# Designing a minibinder for a four-helix bundle protein

The target is a four-helix bundle protein.

Target sequence: MAETELQVILKSMELAEHTLRLTSNCNHYPKKYRFSLVDKMQNKCLGIYESLMEANRTDIRNYKRDRLELQTKAITYCDEMLFYIELSMKLNIINTKSMEYWSKMVKDIKHMAIAWRKKDKDR

Starting binder: DERIKRQQRRAFRLADEAPRIVREMMAVRSGDGDGDEEDEEEIADLFERAHKLFVRAFRLLRRVIRELEEAEAQ

Computed backbone of the complex, before any changes:
Amino acid sequence: MAETELQVILKSMELAEHTLRLTSNCNHYPKKYRFSLVDKMQNKCLGIYESLMEANRTDIRNYKRDRLELQTKAITYCDEMLFYIELSMKLNIINTKSMEYWSKMVKDIKHMAIAWRKKDKDR
Amino acid sequence: DERIKRQQRRAFRLADEAPRIVREMMAVRSGDGDGDEEDEEEIADLFERAHKLFVRAFRLLRRVIRELEEAEAQ
Repeated sequence: MAETELQVILKSMELAEHTLRLTSNCNHYPKKYRFSLVDKMQNKCLGIYESLMEANRTDIRNYKRDRLELQTKAITYCDEMLFYIELSMKLNIINTKSMEYWSKMVKDIKHMAIAWRKKDKDR
Repeated sequence: DERIKRQQRRAFRLADEAPRIVREMMAVRSGDGDGDEEDEEEIADLFERAHKLFVRAFRLLRRVIRELEEAEAQ
């Protein structure tokens, strides 16, 4: 229970670090993409992580709906992040292997967040 | 048990601090946009600080998760 919530939060921290490292590297993301793409990607990965942490802190007995909404927000941000990762590959900023690894990180978080939300909904 | 909870709180404190540093870096990056050497040096410094905090936080949280798994296996 607590272990599962901690695992998804841990993976979202790893995603944030990975995203920060890749999108701050000017050899990959030129300055022209800073405001149109890099800022959006960094905001989305932080949003995933922050929403999941807030959901973990939200009392299920008294604020169940709010907790479920935070989990849904994180899942939605995962989908947006997947779009930006694929766009980065289509713009030739990253190669297919990098896109697949990065996308797998996001998909794992998404699937864990869906499972967490389902468990909380049934409580 | 109490040690695990203290380590988890420490990991979350580090994890709360890192986003503030990233958003400060984003503010510097979106400012005047001169792109002068002082701005790029500040961006690099903030990036390294945020990176170190994320790495420390997830290493500590990974240890907490392993200890919880071991406790549950018993």

Every structure and binding outcome here is a computed prediction, and none has been measured.

## 1. R29Y

What does the binder replacement R29Y do to the predicted strength of the complex?

Result: It weakens it greatly. In the parent (the best design so far), R29 on helix 1 lies against target R34, forms a salt bridge with D39 and hydrogen-bonds to Q42. Tyrosine yields no reliable model of the complex, perhaps because these contacts need arginine's guanidinium group.

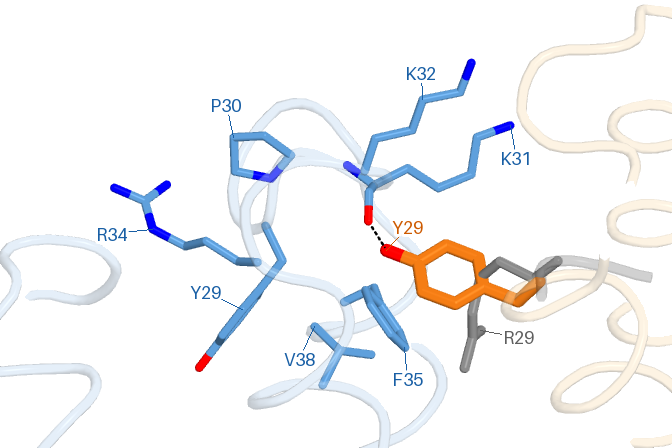
R29Y near target K31, R34, F35 and V38, with the old side chain gray, the new one orange and target residues blue. These views use one predicted model apiece and draw its polar contacts as dashes; the text goes by what most predictions agree on, which may be fewer bonds.

## 2. R62L

How does R62L rate as a modification to predicted binding?

Result: Very harmful, most likely. R62 on binder helix 2 rests against target L10. Leucine might seem suited to that nonpolar neighbor, yet the binder's placement becomes uncertain, suggesting that arginine's length or charge matters.

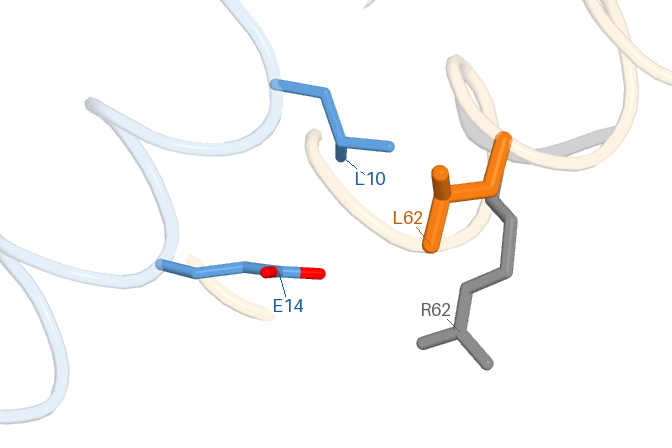
R62L, overlaid on the parent's pose, with target L10 and E14.

## 3. G33R

How would predicted binding shift if the binder took on G33R?

Result: It would probably strengthen. This loop glycine has no consistent target contact, and arginine only grazes target F35. Elsewhere, binder D16 replaces A15 in hydrogen-bonding to target Y49, while binder F54 and V55 gain contacts with target L46 and E17, respectively. The benefit may therefore be indirect. This design becomes the parent.

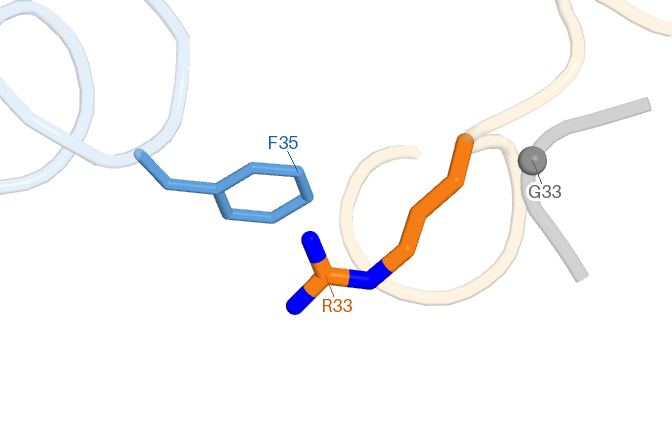
G33R with target F35.

## 4. L61M

What does L61M do to the modelled strength of the complex?

Result: It weakens it. L61 on binder helix 2 meets a nonpolar patch of target I9, L10 and M13. Methionine exchanges the I9 contact for L6. Compact, branched leucine may fit better than this longer, flexible side chain.

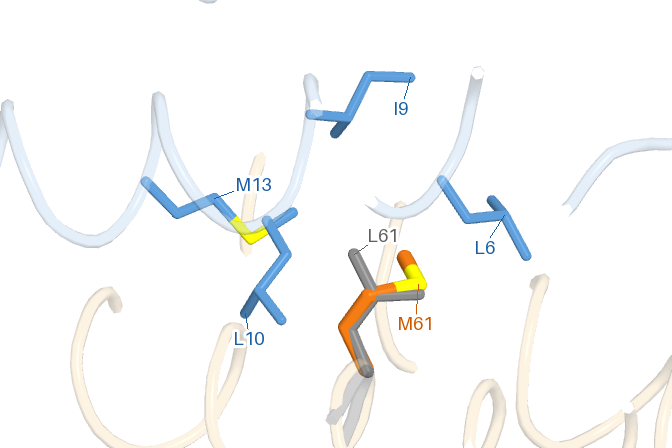
L61M among target L6, I9, L10 and M13.

## 5. L61Y

How does L61Y rate for predicted binding?

Result: Very harmful, most likely. Tyrosine reaches target L6 but leaves L10. Binder Q8 also loses target L6, and binder F12 and A15 lose target M13. The bulky ring seems to unsettle the surrounding packing.

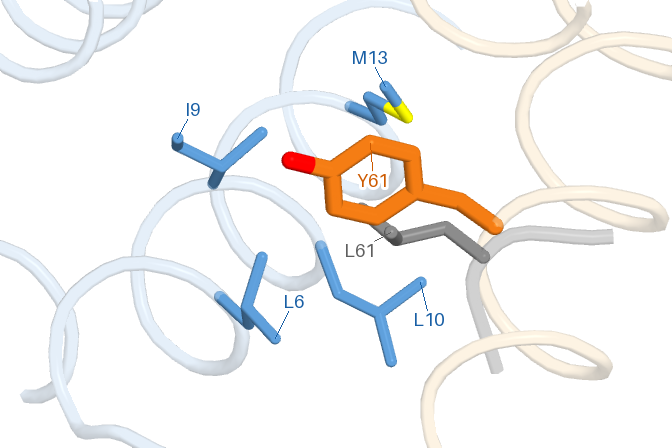
L61Y among target L6, I9, L10 and M13.

## 6. D16N

How would computed binding shift with D16N?

Result: It would likely weaken. D16 on binder helix 1 hydrogen-bonds to target Y49 and pairs with positively charged R57. Asparagine loses both interactions, merely brushing target Y49 and M53. Since it is similar in size but neutral, the missing charge is a plausible cause.

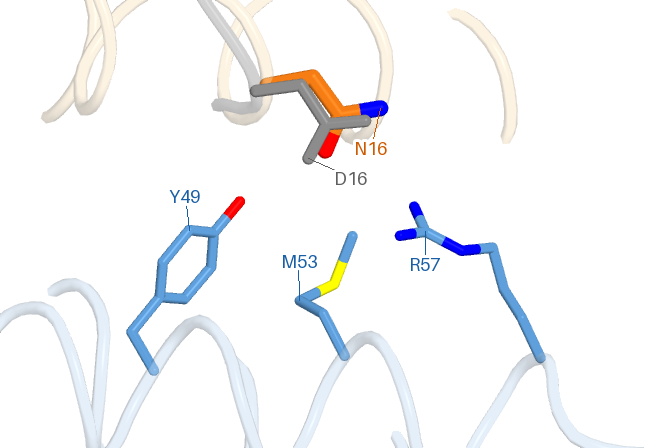
D16N with target Y49, M53 and R57.

## 7. R29D

What does R29D do to the predicted strength of the complex?

Result: It weakens it sharply. No dependable bound arrangement emerges. Aspartate is probably too short to reproduce arginine's contacts with target R34 and Q42, and may repel D39.

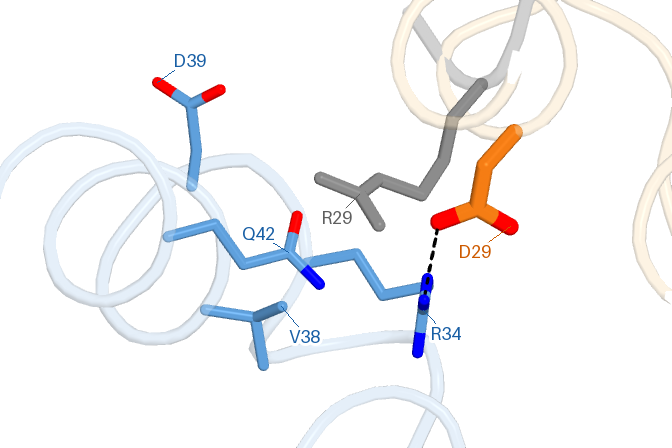
R29D with target R34, V38, D39 and Q42.

## 8. E40K

How does E40K rate as a change to modelled binding?

Result: Harmful, most likely. E40 on binder helix 2 forms salt bridges with target K31 and R34. Lysine keeps no lasting contact, as expected of a positive side chain facing a positive patch.

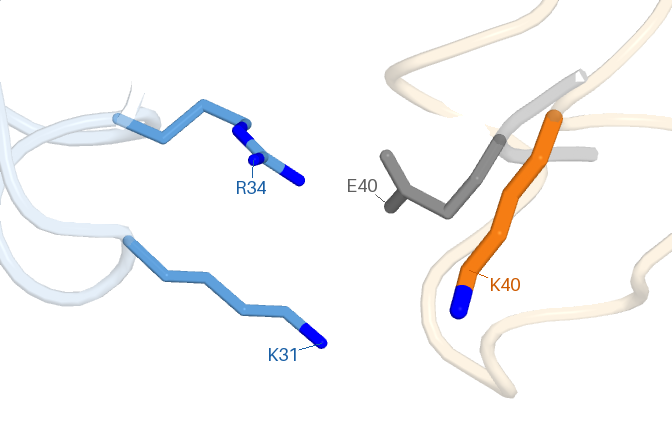
E40K with target K31 and R34.

## 9. D16E and I65V

How would predicted binding shift if the binder took on D16E and I65V?

Result: It would likely weaken. Glutamate preserves the salt bridge to target R57 but not aspartate's hydrogen bond to Y49. On helix 2, I65 sits against target L6, Q7 and L10, which the smaller valine hardly reaches. Either replacement, or both, could be responsible.

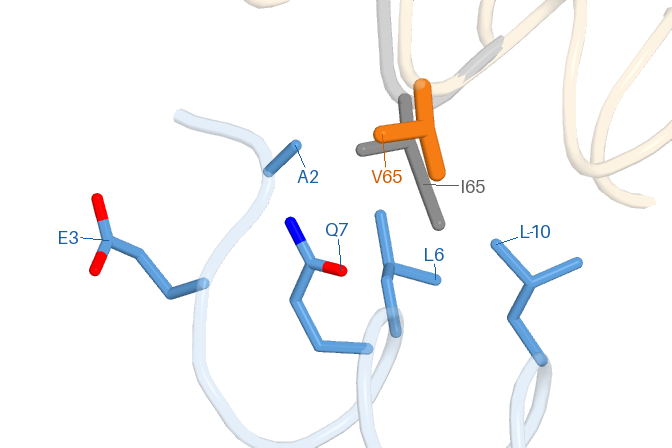
I65V with target L6, Q7 and L10.

## 10. R29K

What does R29K do to the computed strength of the complex?

Result: It weakens it greatly. Lysine retains the positive charge, yet the binder cannot be placed reliably. Charge alone appears insufficient: engaging target D39 and Q42 together may require arginine's reach and its multiple hydrogen-bond donors.

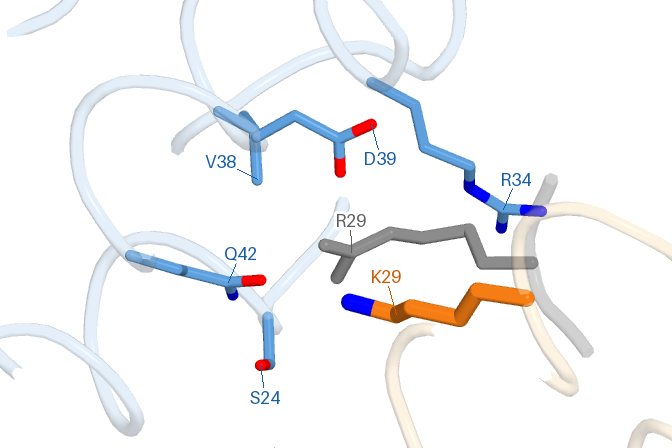
R29K with target R34, D39 and Q42.

## 11. L68R

How does L68R rate for predicted binding?

Result: Highly beneficial, most likely. Near the end of binder helix 2, leucine only skims target L6, whereas arginine settles against it. Binder A57 also gains contact with target M13. Arginine's long hydrocarbon stem may supply packing while its charged tip stays hydrated. The new parent carries G33R and L68R.

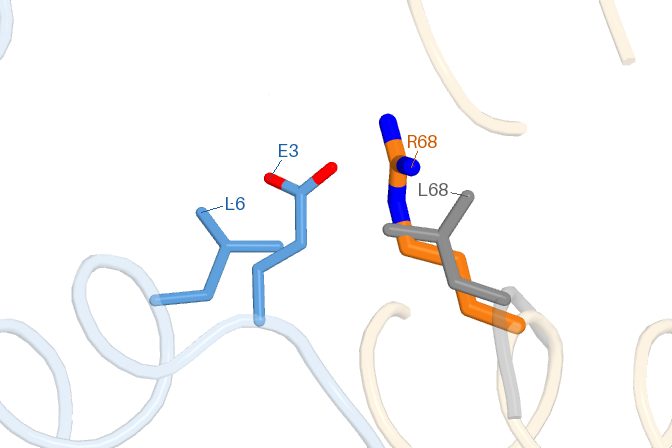
L68R with target E3 and L6.

## 12. H51I

How would modelled binding shift with H51I?

Result: It would probably not shift. H51 on binder helix 2 touches and hydrogen-bonds to target E17. Isoleucine gives up that bond but lies against target E17, L20 and R21, so broader packing may offset the loss. The parent keeps H51.

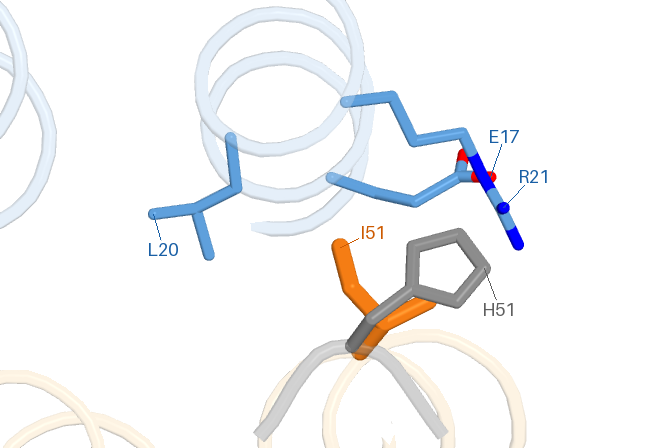
H51I with target E17, L20 and R21.

## 13. A15G and F47I

What do A15G and F47I do to the predicted strength of the complex?

Result: They strengthen it. On binder helix 1, glycine trades alanine's packing against target M13 and Y49 for a backbone hydrogen bond to Y49, while binder D16 loses its bond to that tyrosine. On helix 2, isoleucine keeps phenylalanine's contacts with target L20 and S24 but drops R21. Smaller side chains may let the helices seat better, though neither replacement can be credited alone. Both enter the parent.

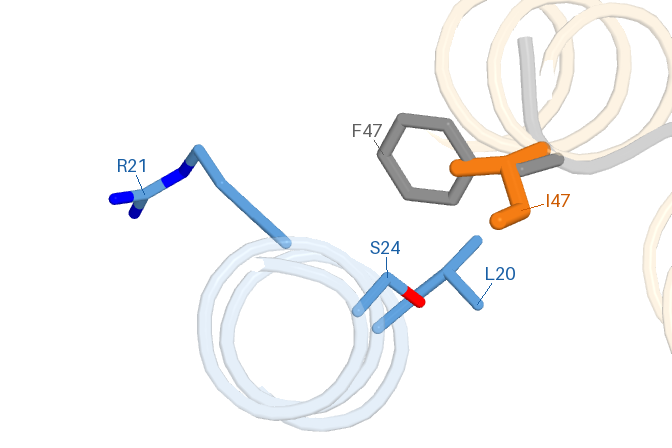
F47I with target L20, R21 and S24.

## 14. R29H

How does R29H rate as a change to computed binding?

Result: Harmful, most likely. Histidine loses arginine's contacts with target R34, D39 and Q42, making only a glancing contact with F35. Its shorter, mostly neutral side chain presumably cannot span this polar site.

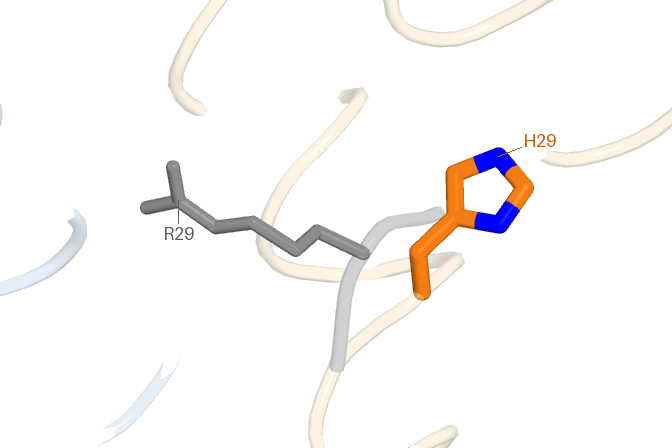
R29H, with the parent overlaid on the new pose and no target residue close enough to draw.

## 15. D16P and E69F

How would predicted binding shift with D16P and E69F?

Result: It would likely weaken severely. In the parent, D16 pairs with target R57, and E69 on helix 2 scarcely meets target Q7. The variant has no trustworthy bound model. Proline removes the charge and may distort helix 1, but its effect cannot be separated from phenylalanine's.

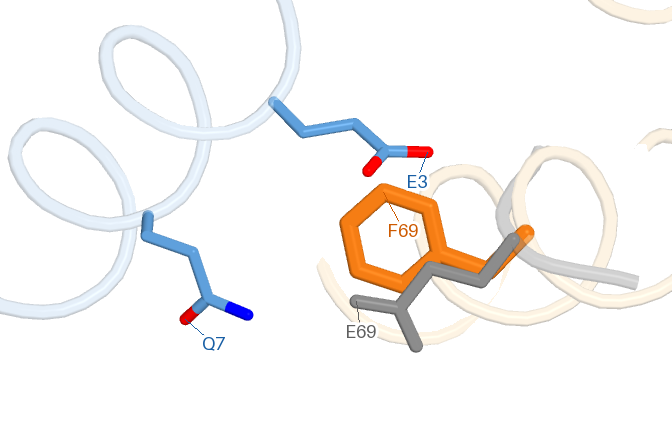
E69F, overlaid on the parent's pose, with target E3 and Q7.

## 16. A11S

What does A11S do to the modelled strength of the complex?

Result: Nothing notable. At this helix 1 position, alanine and serine both only brush target M13, so the added hydroxyl apparently has little to engage. The parent keeps A11.

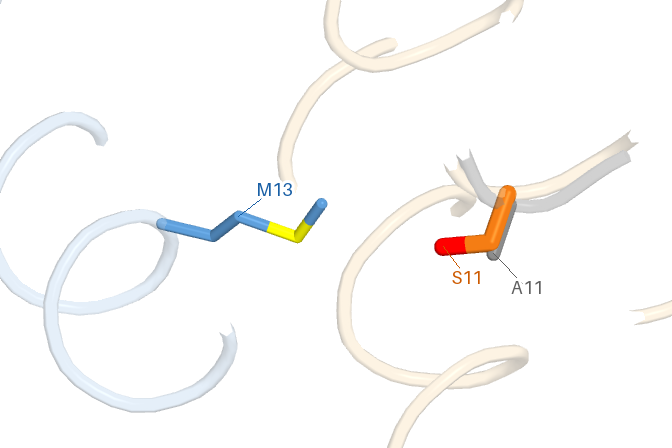
A11S with target M13.

## The best design

The best design carries A15G, G33R, F47I and L68R. It is predicted to bind far better than the starting binder, and its interface is modelled with confidence.

Final sequence: DERIKRQQRRAFRLGDEAPRIVREMMAVRSGDRDGDEEDEEEIADLIERAHKLFVRAFRLLRRVIREREEAEAQ

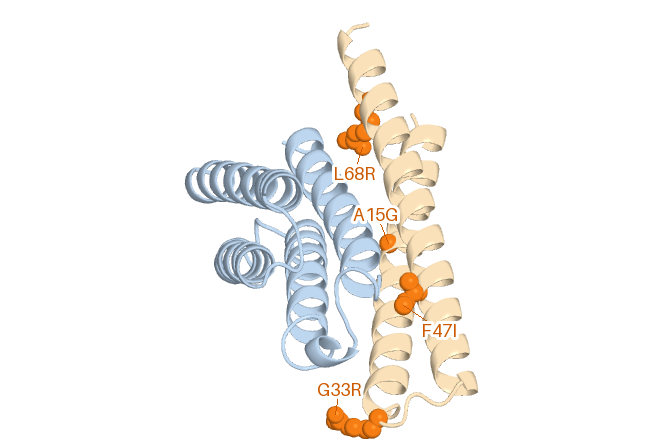
The final complex, with the target pale blue, the binder pale orange and side chains that differ from the start as orange spheres.

## What this target wants

The predictions favor nonpolar packing supported by matched charges. Binder F12, L61 and I65 cover the target patch around L6, I9, L10 and M13, while binder P19, V22 and F54 meet target L46. At binder position 61, leucine is preferred to methionine or tyrosine.

Among charged residues, the models favor arginine at binder position 29 for target D39 and Q42, aspartate at 16 for target R57, and glutamate at 40 for target K31 and R34. They also favor binder R62, which touches target L10 and, in the best design, pairs with E14.

Predicted gains come from arginine at binder position 33 and especially 68, and from G15 and I47 together. Positions 11 and 51 tolerate serine and isoleucine, respectively. The predictions argue against removing or reversing the paired charges, combining D16E with I65V or D16P with E69F, and replacing binder R29, even with lysine.